Editing a minibinder against immunity protein Imm1

The target is immunity protein Imm1 from Burkholderiaceae, possibly a single domain of it.

Target sequence: MIEALKMQYFGGACEMHARQELEAALAQWSGVANDYWLSHGNAKFPALAVMANGPLATAHYFPDARHPGFISIGNVNGLDPEGTSTFFLTDTETTDVANYRVIPIEVAWEAAREFAECSRRPNCIEWIEL

Starting binder sequence: MSFEDDDDDDDEEEKLQFALAIARIILEEAYEKLEKKDKKIKNPKAAKKLDAAFKALIRLGLYLVRNDDFDDDEIVEAPEEMIERVIKAAQ

Folding the sequences together gives this model.
């Protein structure tokens, strides 16, 4: 990591200055629904956002404050392509996300690792530009 | 009993309502511009992209409010590029 990686989530935030610190943070993932926002240094953008709930996630990449961003595309085995999965916008407010945007949590964390090395849109996720 | 403590308890809900209000303004202006150009959102794929863009704007607004003191001037002036992006998503 060239700059400190900032991570914001429900009820807190942390800064990580080394890959080892990121791995420690990811190892603490409990499966309890949350919304993680990653950025570098004092910049708010580009940002990688991961809504996470148990084994499932959905990702957004925001290049700047004036772009609705890029949404993840996935095909999680066992999910109905015409259905939705539940995620949280706040610690109390839910949102339904179409299953075609849902990815395995492991892929979301790989994207977080890729984003930590540089601020570019992670290559391990297929994206649609909005 | 102190009323100041009650305001802190609702802070996240207020941020969400603010983000929703901004996203709705942007969406309404995008629809108005599409109607003025006699363009209609008939394509189901365009409708899905527009819905996804609206939801992304809510998430983006929450992030901005959580990280900045939003200025009323910034709210009024920032939406124009967002409006054009929403219009592009509908095409």
């Amino acid at each position: 990591m060239i700059e400190a990686l900032k991570m914001q989530y429900f009820g807190g935030a942390c800064e990580m200055h080394a890959r080892q610190e990121l791995e420690a943070a990811l190892a603490q993932w409990s499966g309890v629904a949350n919304d993680y926002w990653l950025s570098h240094g004092n910049a708010k953008f580009p940002a990688l956002a991961v809504m996470a709930n148990g084994p499932l996630a959905t990702a957004h990449y925001f290049p700047d404050a004036r772009h609705p961003g890029f949404i993840s595309i996935g095909n999680v085995n066992g999910l109905d392509p015409e259905g939705t999965s539940t995620f949280f916008l706040t610690d109390t407010e839910t949102t339904d996300v179409a299953n075609y945007r849902v990815i395995p949590i492991e892929v979301a964390w790989e994207a977080a690792r890729e984003f930590a090395e540089c601020s570019r849109r992670p290559n391990c996720i297929e994206w649609i530009e909005l | 009993m102190s009323f100041e403590d009650d305001d802190d308890d609702d802070d996240e809900e207020e941020k969400l309502q603010f983000a929703l209000a901004i996203a709705r303004i942007i969406l309404e202006e995008a629809y108005e511009k599409l109607e003025k150009k006699d363009k209609k959102i008939k394509n189901p794929k365009a409708a899905k992209k527009l819905d996804a863009a609206f939801k992304a704007l809510i998430r983006l607004g929450l992030y901005l409010v959580r990280n900045d003191d939003f200025d009323d001037d910034e709210i009024v002036e920032a939406p124009e590029e967002m409006i054009e992006r929403v219009i592009k998503a509908a095409q």

Every structure here is a computed model, and every binding outcome is a prediction drawn from those models, not a measurement.

Each trial edits the template, meaning the best design so far, which is initially the starting binder. The first pairs p.Lys49Leu with p.Glu81Pro. In the binder's second helix, Lys49 hydrogen-bonds to the backbone of target Glu129, and in its third, Glu81 rests against target Arg66. Is the variant predicted to be at least as good as the template? No, it falls short. Neither new residue keeps a steady contact, and the binder sits differently. Leucine has no side-chain hydrogen-bond donor and proline can disturb a helix, so either edit could be responsible.

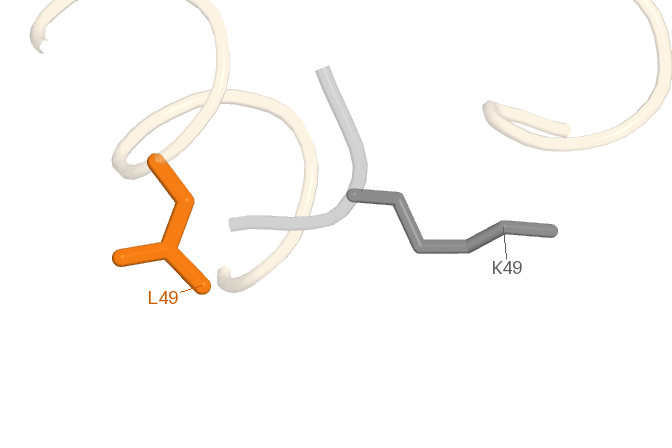
The p.Lys49Leu site with the old binder laid onto the new pose, old side chain gray and new orange; target residues are blue in close-ups, but none is near enough to appear here. Throughout, dashed lines are the polar contacts of just the one model drawn; the text counts only contacts that most of the models share.

Next, p.Lys49Arg changes only the binder lysine that bonds to the backbone of target Glu129. Would the predictions prefer this variant to the template? No, neither is favored, and the template stays. Arginine makes the same hydrogen bond, suggesting that either long, positive side chain can serve here.

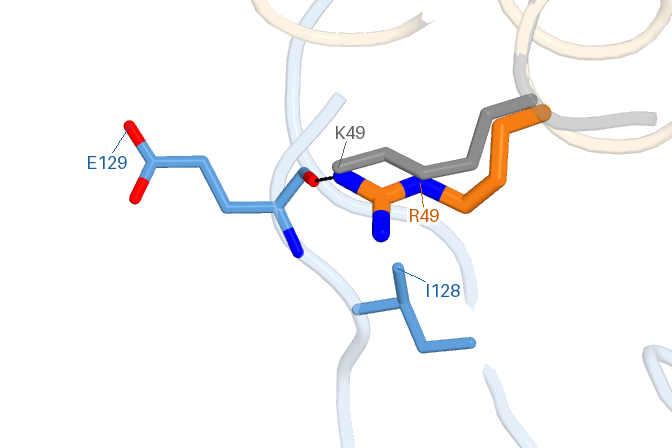
The p.Lys49Arg edit beside target Ile128 and Glu129.

The edit p.Glu81Asp shortens the binder's acidic side chain lying against target Arg66. Does it leave predicted binding unchanged? Yes, essentially, so the template is kept. Aspartate has no steady contact with the target, which suggests that the glutamate's packing contributes little in this design.

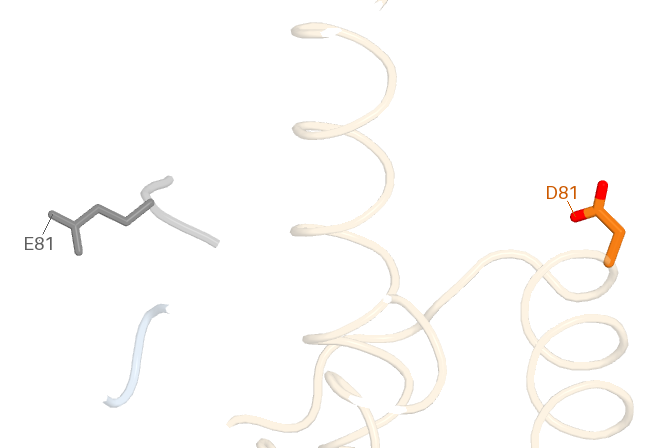
The p.Glu81Asp site with the old binder laid onto the new pose and no target residue near enough to draw.

In the second helix, p.Arg59Ser replaces a binder residue that forms a salt bridge with target Asp35, packs against target Trp37, Met51 and His60, and hydrogen-bonds to that histidine. Does the variant reach the template's level in the predictions? Yes, it surpasses it and becomes the template. Serine keeps only the packing on Trp37. Binder Leu57, Ile58 and Ala89 now meet target Pro68, Leu89 and Leu130 respectively, while binder Lys49 loses its hydrogen bond and Ala56 its packing on target Pro68. Removing the bulky arginine may let the helix settle more favorably, outweighing the lost salt bridge.

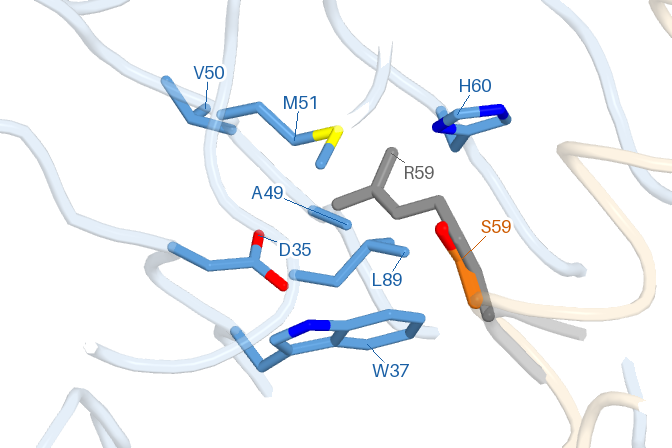
The p.Arg59Ser edit among target Asp35, Trp37, Met51 and His60.

With binder Ser59 in place, p.Ala52Leu enlarges a second-helix residue that only grazes target Ile71, Tyr100, Arg101 and Leu130. Is the variant expected to engage the target better? No, the template is predicted to bind better. Leucine packs against target Ile71, Arg101 and Leu130, and binder Lys49 regains its hydrogen bond. However, binder Lys55 loses its bond to the backbone of target Asp96, and binder Leu57 and Ile58 lose their packing. The larger side chain probably gains local contact by displacing the rest of the helix.

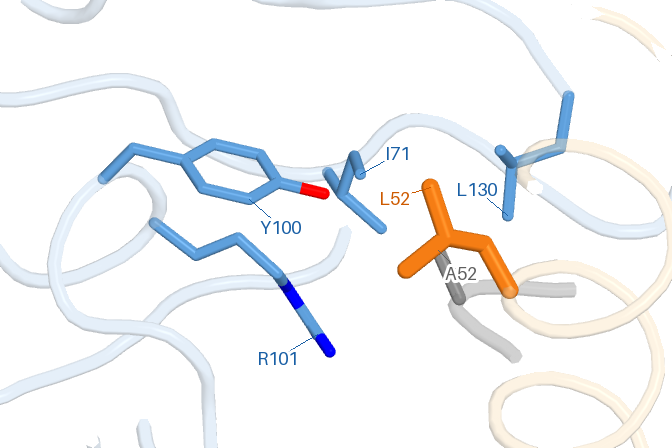
The p.Ala52Leu edit beside target Ile71, Tyr100, Arg101 and Leu130.

The edit p.Ser59Asp puts an acid where the binder's serine touches target Trp37. Does computed binding stay the same? No, it drops sharply, and the modeling finds no reliable placement for the binder. Aspartate would probably bring a negative charge near target Asp35 and into a partly nonpolar site where it is poorly hydrated.

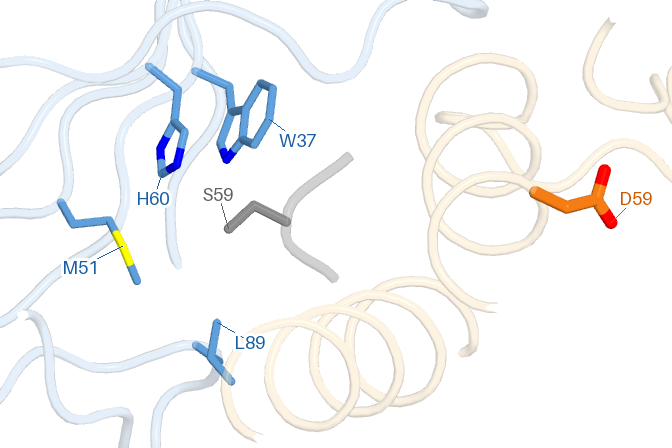
The p.Ser59Asp variant laid onto the earlier design's pose, with target Trp37, Met51, His60 and Leu89.

Further along that helix, p.Leu62Tyr replaces a binder leucine that packs against target Leu89. Does this variant match or beat the template's predicted binding? No, it falls far short. Tyrosine packs on target Leu89 and Thr90 and hydrogen-bonds to target Glu93, while binder Arg66 gains a salt bridge with target Asp35. These added contacts do not explain the loss, though the rigid ring may fit less comfortably than leucine.

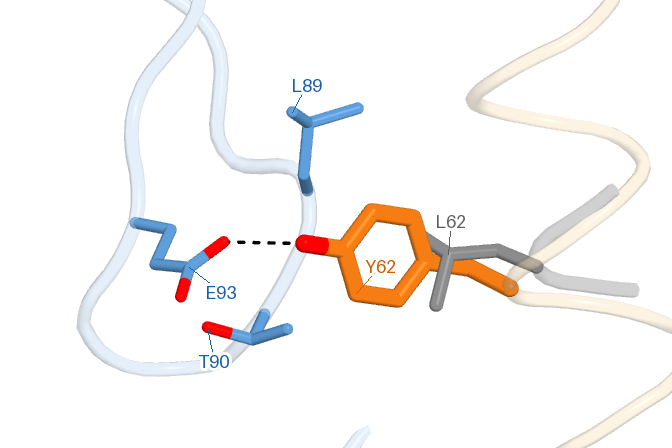
The p.Leu62Tyr edit beside target Leu89, Thr90 and Glu93.

In the first helix, p.Glu13Phe comes together with p.Leu16Ala. Binder Glu13 lies near the like charge of target Glu93, and binder Leu16 packs against that same residue. Would the predictions pick this variant over the template? No, they favor the template. Phenylalanine only brushes target Glu93, alanine hardly reaches target Thr90, and binder Met82 loses its packing on target His67 and Pro68. Lost packing may outweigh any relief of charge repulsion, but the two edits cannot be judged separately.

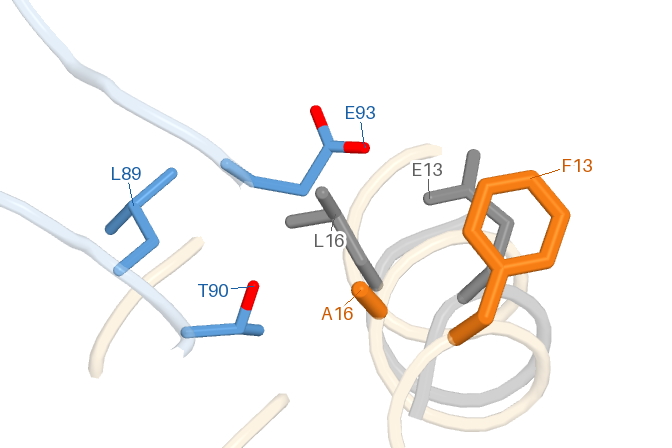
The p.Leu16Ala and p.Glu13Phe edits near target Leu89, Thr90 and Glu93.

Nearby, p.Glu12Asp shortens a binder residue that makes only glancing contact with target Thr90. Is predicted binding unaffected? Yes, it is about the same, and the template stands. Aspartate lies near the like charge of target Asp91, while binder Arg85 trades a salt bridge with target Glu129 for a hydrogen bond to the backbone of target Arg66. Position 12 seems peripheral enough to accept either acid.

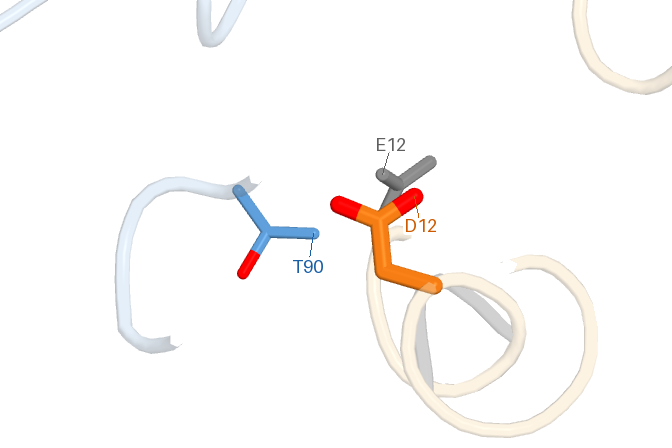
The p.Glu12Asp edit beside target Thr90.

The edit p.Leu60Ile reshapes a second-helix binder residue that packs against target Phe45 and Phe62. Does the variant clear the bar set by the template? No, its predicted binding is weaker. Isoleucine keeps the contact with Phe62 but not Phe45. Binder Ala56 takes over from Leu57 against target Pro68, and binder Arg85 loses its hydrogen bond to target His67. Isoleucine branches closer to the backbone, so it probably cannot span both aromatic rings as leucine does.

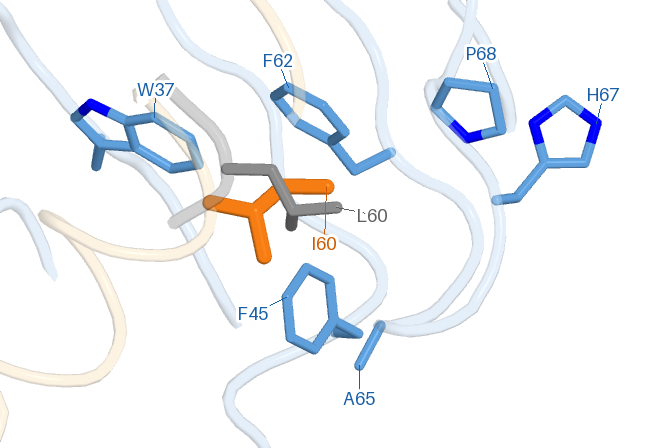
The p.Leu60Ile edit with target Trp37, Phe45, Phe62 and Pro68.

The edit p.Ala52Ile returns to the binder alanine that lightly touches target Ile71, Tyr100, Arg101 and Leu130. Would this variant be the better choice for engaging the target? No, the template comes out ahead in the predictions. Isoleucine packs on target Ile71 and Leu130, and binder Glu12 reaches target Thr90, but binder Ile58 and Ala89 lose their packing on target Leu89 and Leu130. As with leucine, extra bulk here appears to cost contacts elsewhere.

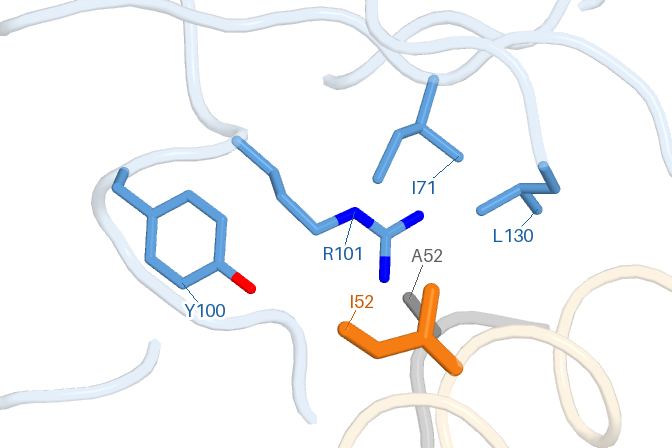
The p.Ala52Ile edit beside target Ile71, Tyr100, Arg101 and Leu130.

The next trial combines p.Ala56Phe and p.Glu81Leu. Binder Ala56, in the second helix, skims target His60, Phe62, Pro68 and Leu130, while binder Glu81 packs against target Arg66 and forms a salt bridge with it. Does the pair leave modeled binding where it was? No, it falls steeply, and no dependable bound arrangement emerges. Phenylalanine may be too large for the alanine's enclosed site, and leucine cannot form the salt bridge, but the share of each is unknown.

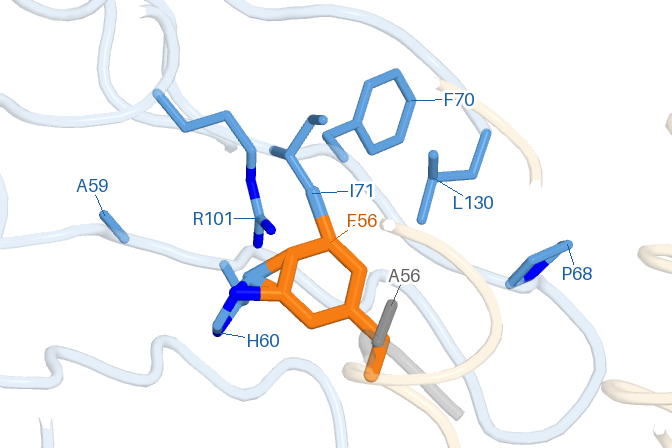
The p.Ala56Phe edit among target His60, Pro68, Ile71 and Leu130.

Within the second helix, p.Lys55Val accompanies p.Ile58Leu. Binder Lys55 hydrogen-bonds to the backbone of target Asp96, and binder Ile58 packs against target Leu89. Is the variant predicted to do at least as well as the template? No, it does worse. Leucine preserves the packing on Leu89, and binder Val86 gains contact with target Pro68, but Val55 only grazes Asp96 and its surroundings. The missing hydrogen bond is a plausible cause, although neither edit is tested alone.

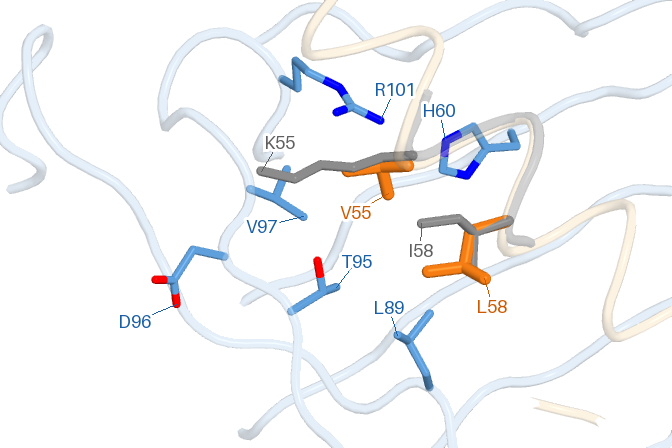
The p.Lys55Val and p.Ile58Leu edits with target His60, Leu89, Thr95, Asp96 and Arg101.

Near the end of the third helix, p.Ala89Ser adds a hydroxyl to a binder residue resting on target Leu130. Do the predictions prefer this variant? Yes, it is expected to bind better and becomes the template. Serine still packs on Leu130, and binder Glu81 loses its salt bridge with target Arg66. The contacts offer no clear explanation for the gain.

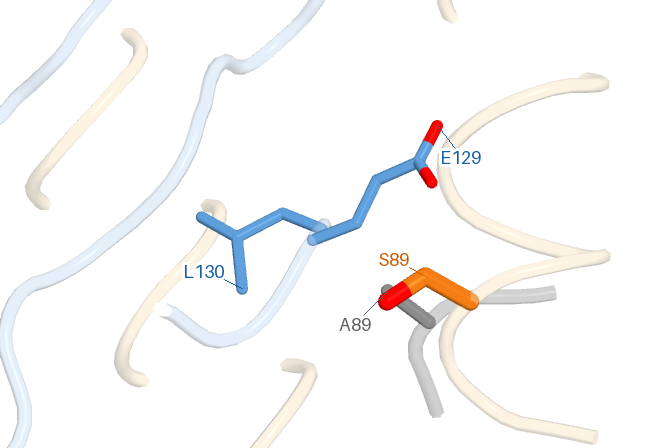
The p.Ala89Ser edit beside target Glu129 and Leu130.

On this template, carrying Ser59 and Ser89, p.Leu20Tyr is paired with p.Ala78Asn. Binder Leu20, in the first helix, has no steady target contact, and binder Ala78, in a loop, just brushes target Arg66. Is predicted binding unchanged? No, it goes up, and both edits enter the template. Tyrosine only grazes target Leu89, and asparagine makes no steady contact. However, binder Glu74 and Glu81 now form salt bridges with target Arg66, and binder Glu13 no longer sits close to target Glu93. The benefit may come indirectly from better placed charges, and neither edit can be credited alone.

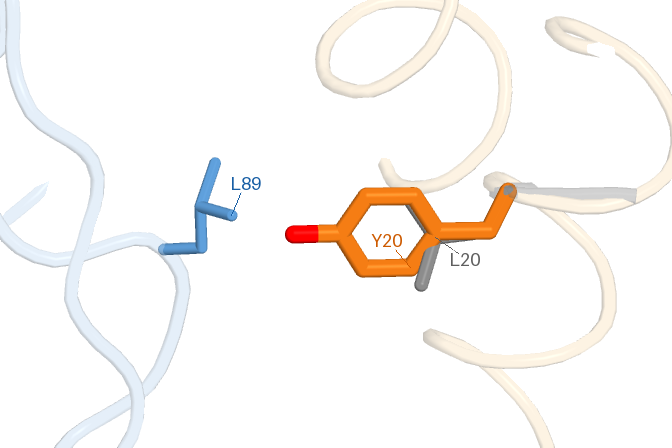
The p.Leu20Tyr edit beside target Leu89.

The edit p.Ala52Leu is now applied to the updated template, where binder Ala52 packs against target Leu130. Does the variant meet the template's predicted standard? No, it falls below it. Leucine again packs on target Ile71, Arg101 and Leu130, and again binder Lys55 loses its hydrogen bond and Ile58 its packing. The repeat supports the inference that this position needs to stay small.

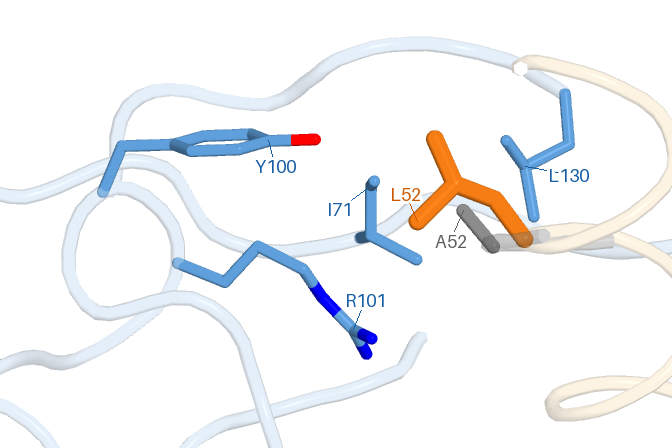
The p.Ala52Leu edit among target Ile71, Tyr100, Arg101 and Leu130.

The edit p.Ser59Arg restores the binder's original residue where serine touches target Trp37. Would this variant be chosen over the template? No, the template has the better predicted binding. Arginine recovers its salt bridge with target Asp35 and its contacts with target Met51 and His60. Meanwhile, binder Leu57 leaves target Pro68, and binder Ile58 and Leu62 leave target Leu89. Once more, arginine's own interactions seem not to repay the nonpolar packing lost around it.

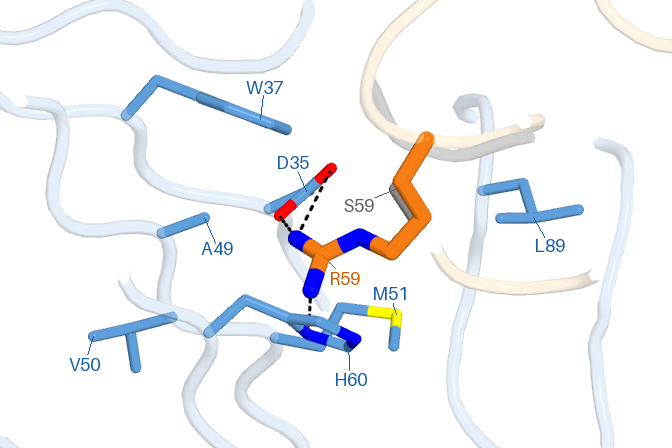
The p.Ser59Arg edit with target Asp35, Trp37, Met51, His60 and Leu89.

Another trial joins p.Ser59Arg with p.Arg85His. Binder Ser59 rests on target Trp37, while binder Arg85, in the third helix, packs against target His67 and Pro68 and hydrogen-bonds to His67 and the backbone of target Arg66. Does computed binding hold steady? No, it drops a long way. Arg59 again pairs with target Asp35, and binder Ile58, Leu62 and Val86 lose their packing. His85 keeps the arginine's packing but none of its hydrogen bonds. Because the loss exceeds that of p.Ser59Arg alone, those bonds probably matter, at least in this background.

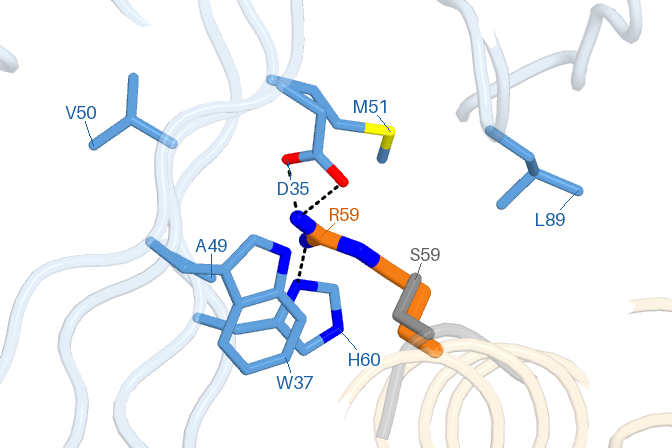
The p.Ser59Arg edit of the paired variant, with target Asp35, Trp37, Met51 and His60.

Back in the first helix, p.Tyr20Arg replaces the binder tyrosine that grazes target Leu89. Is the variant predicted to be at least the template's equal? Yes, it roughly matches it, and the template is retained. Arginine lightly touches target Leu89, Glu93 and Thr94. Binder Ile58 loses its packing, and binder Glu13 is again near target Glu93. An aromatic ring does not appear essential at this edge position.

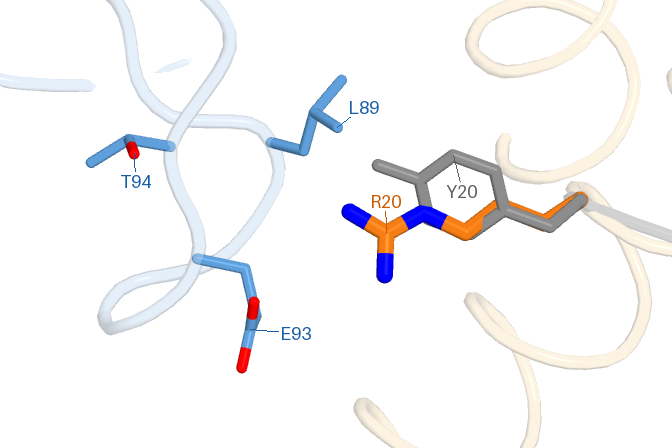
The p.Tyr20Arg edit near target Leu89, Glu93 and Thr94.

The best design overall carries p.Leu20Tyr, p.Arg59Ser, p.Ala78Asn and p.Ala89Ser. It is predicted to bind far better than the starting binder, with a confidently modeled interface.

Final binder sequence: MSFEDDDDDDDEEEKLQFAYAIARIILEEAYEKLEKKDKKIKNPKAAKKLDAAFKALISLGLYLVRNDDFDDDEIVENPEEMIERVIKSAQ

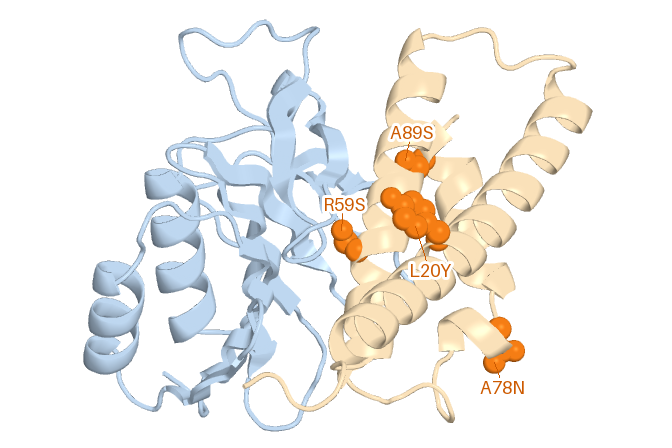
The whole final complex, with the target pale blue, the binder pale orange and the side chains that differ from the start as orange spheres.

For this target, the predictions favor a closely seated second helix. They favor small side chains at binder positions 52 and 59: alanine against target Leu130 and neutral serine against target Trp37. Alanine at 56 may belong with them, though it is changed only in a pair. Binder Leu60 suits target Phe45 and Phe62, binder Leu57 covers target Pro68, and binder Leu16, Ile58 and Leu62 meet target Leu89. Binder Tyr63 lies against target Trp37, Lys44, Phe45 and Ala47, with binder Leu64, Arg66 and Asn67 adding contacts nearby, but no trial tests these four.

Around that core, the models favor long hydrogen-bond donors: binder Lys55 toward the backbone of target Asp96, and binder Arg85 toward target Arg66 and His67, both on evidence from paired edits. Acidic binder residues meet the target's positive charges, Asp69 at Lys44 and Glu74 and Glu81 at Arg66. Serine is preferred to alanine at binder position 89, while positions 12 and 20 allow some variation.

The predictions argue against bulk at binder position 52, arginine or aspartate at 59, isoleucine at 60 and tyrosine at 62. Above all, they disfavor a side chain that gains contacts of its own while its neighbors lose their packing on the target.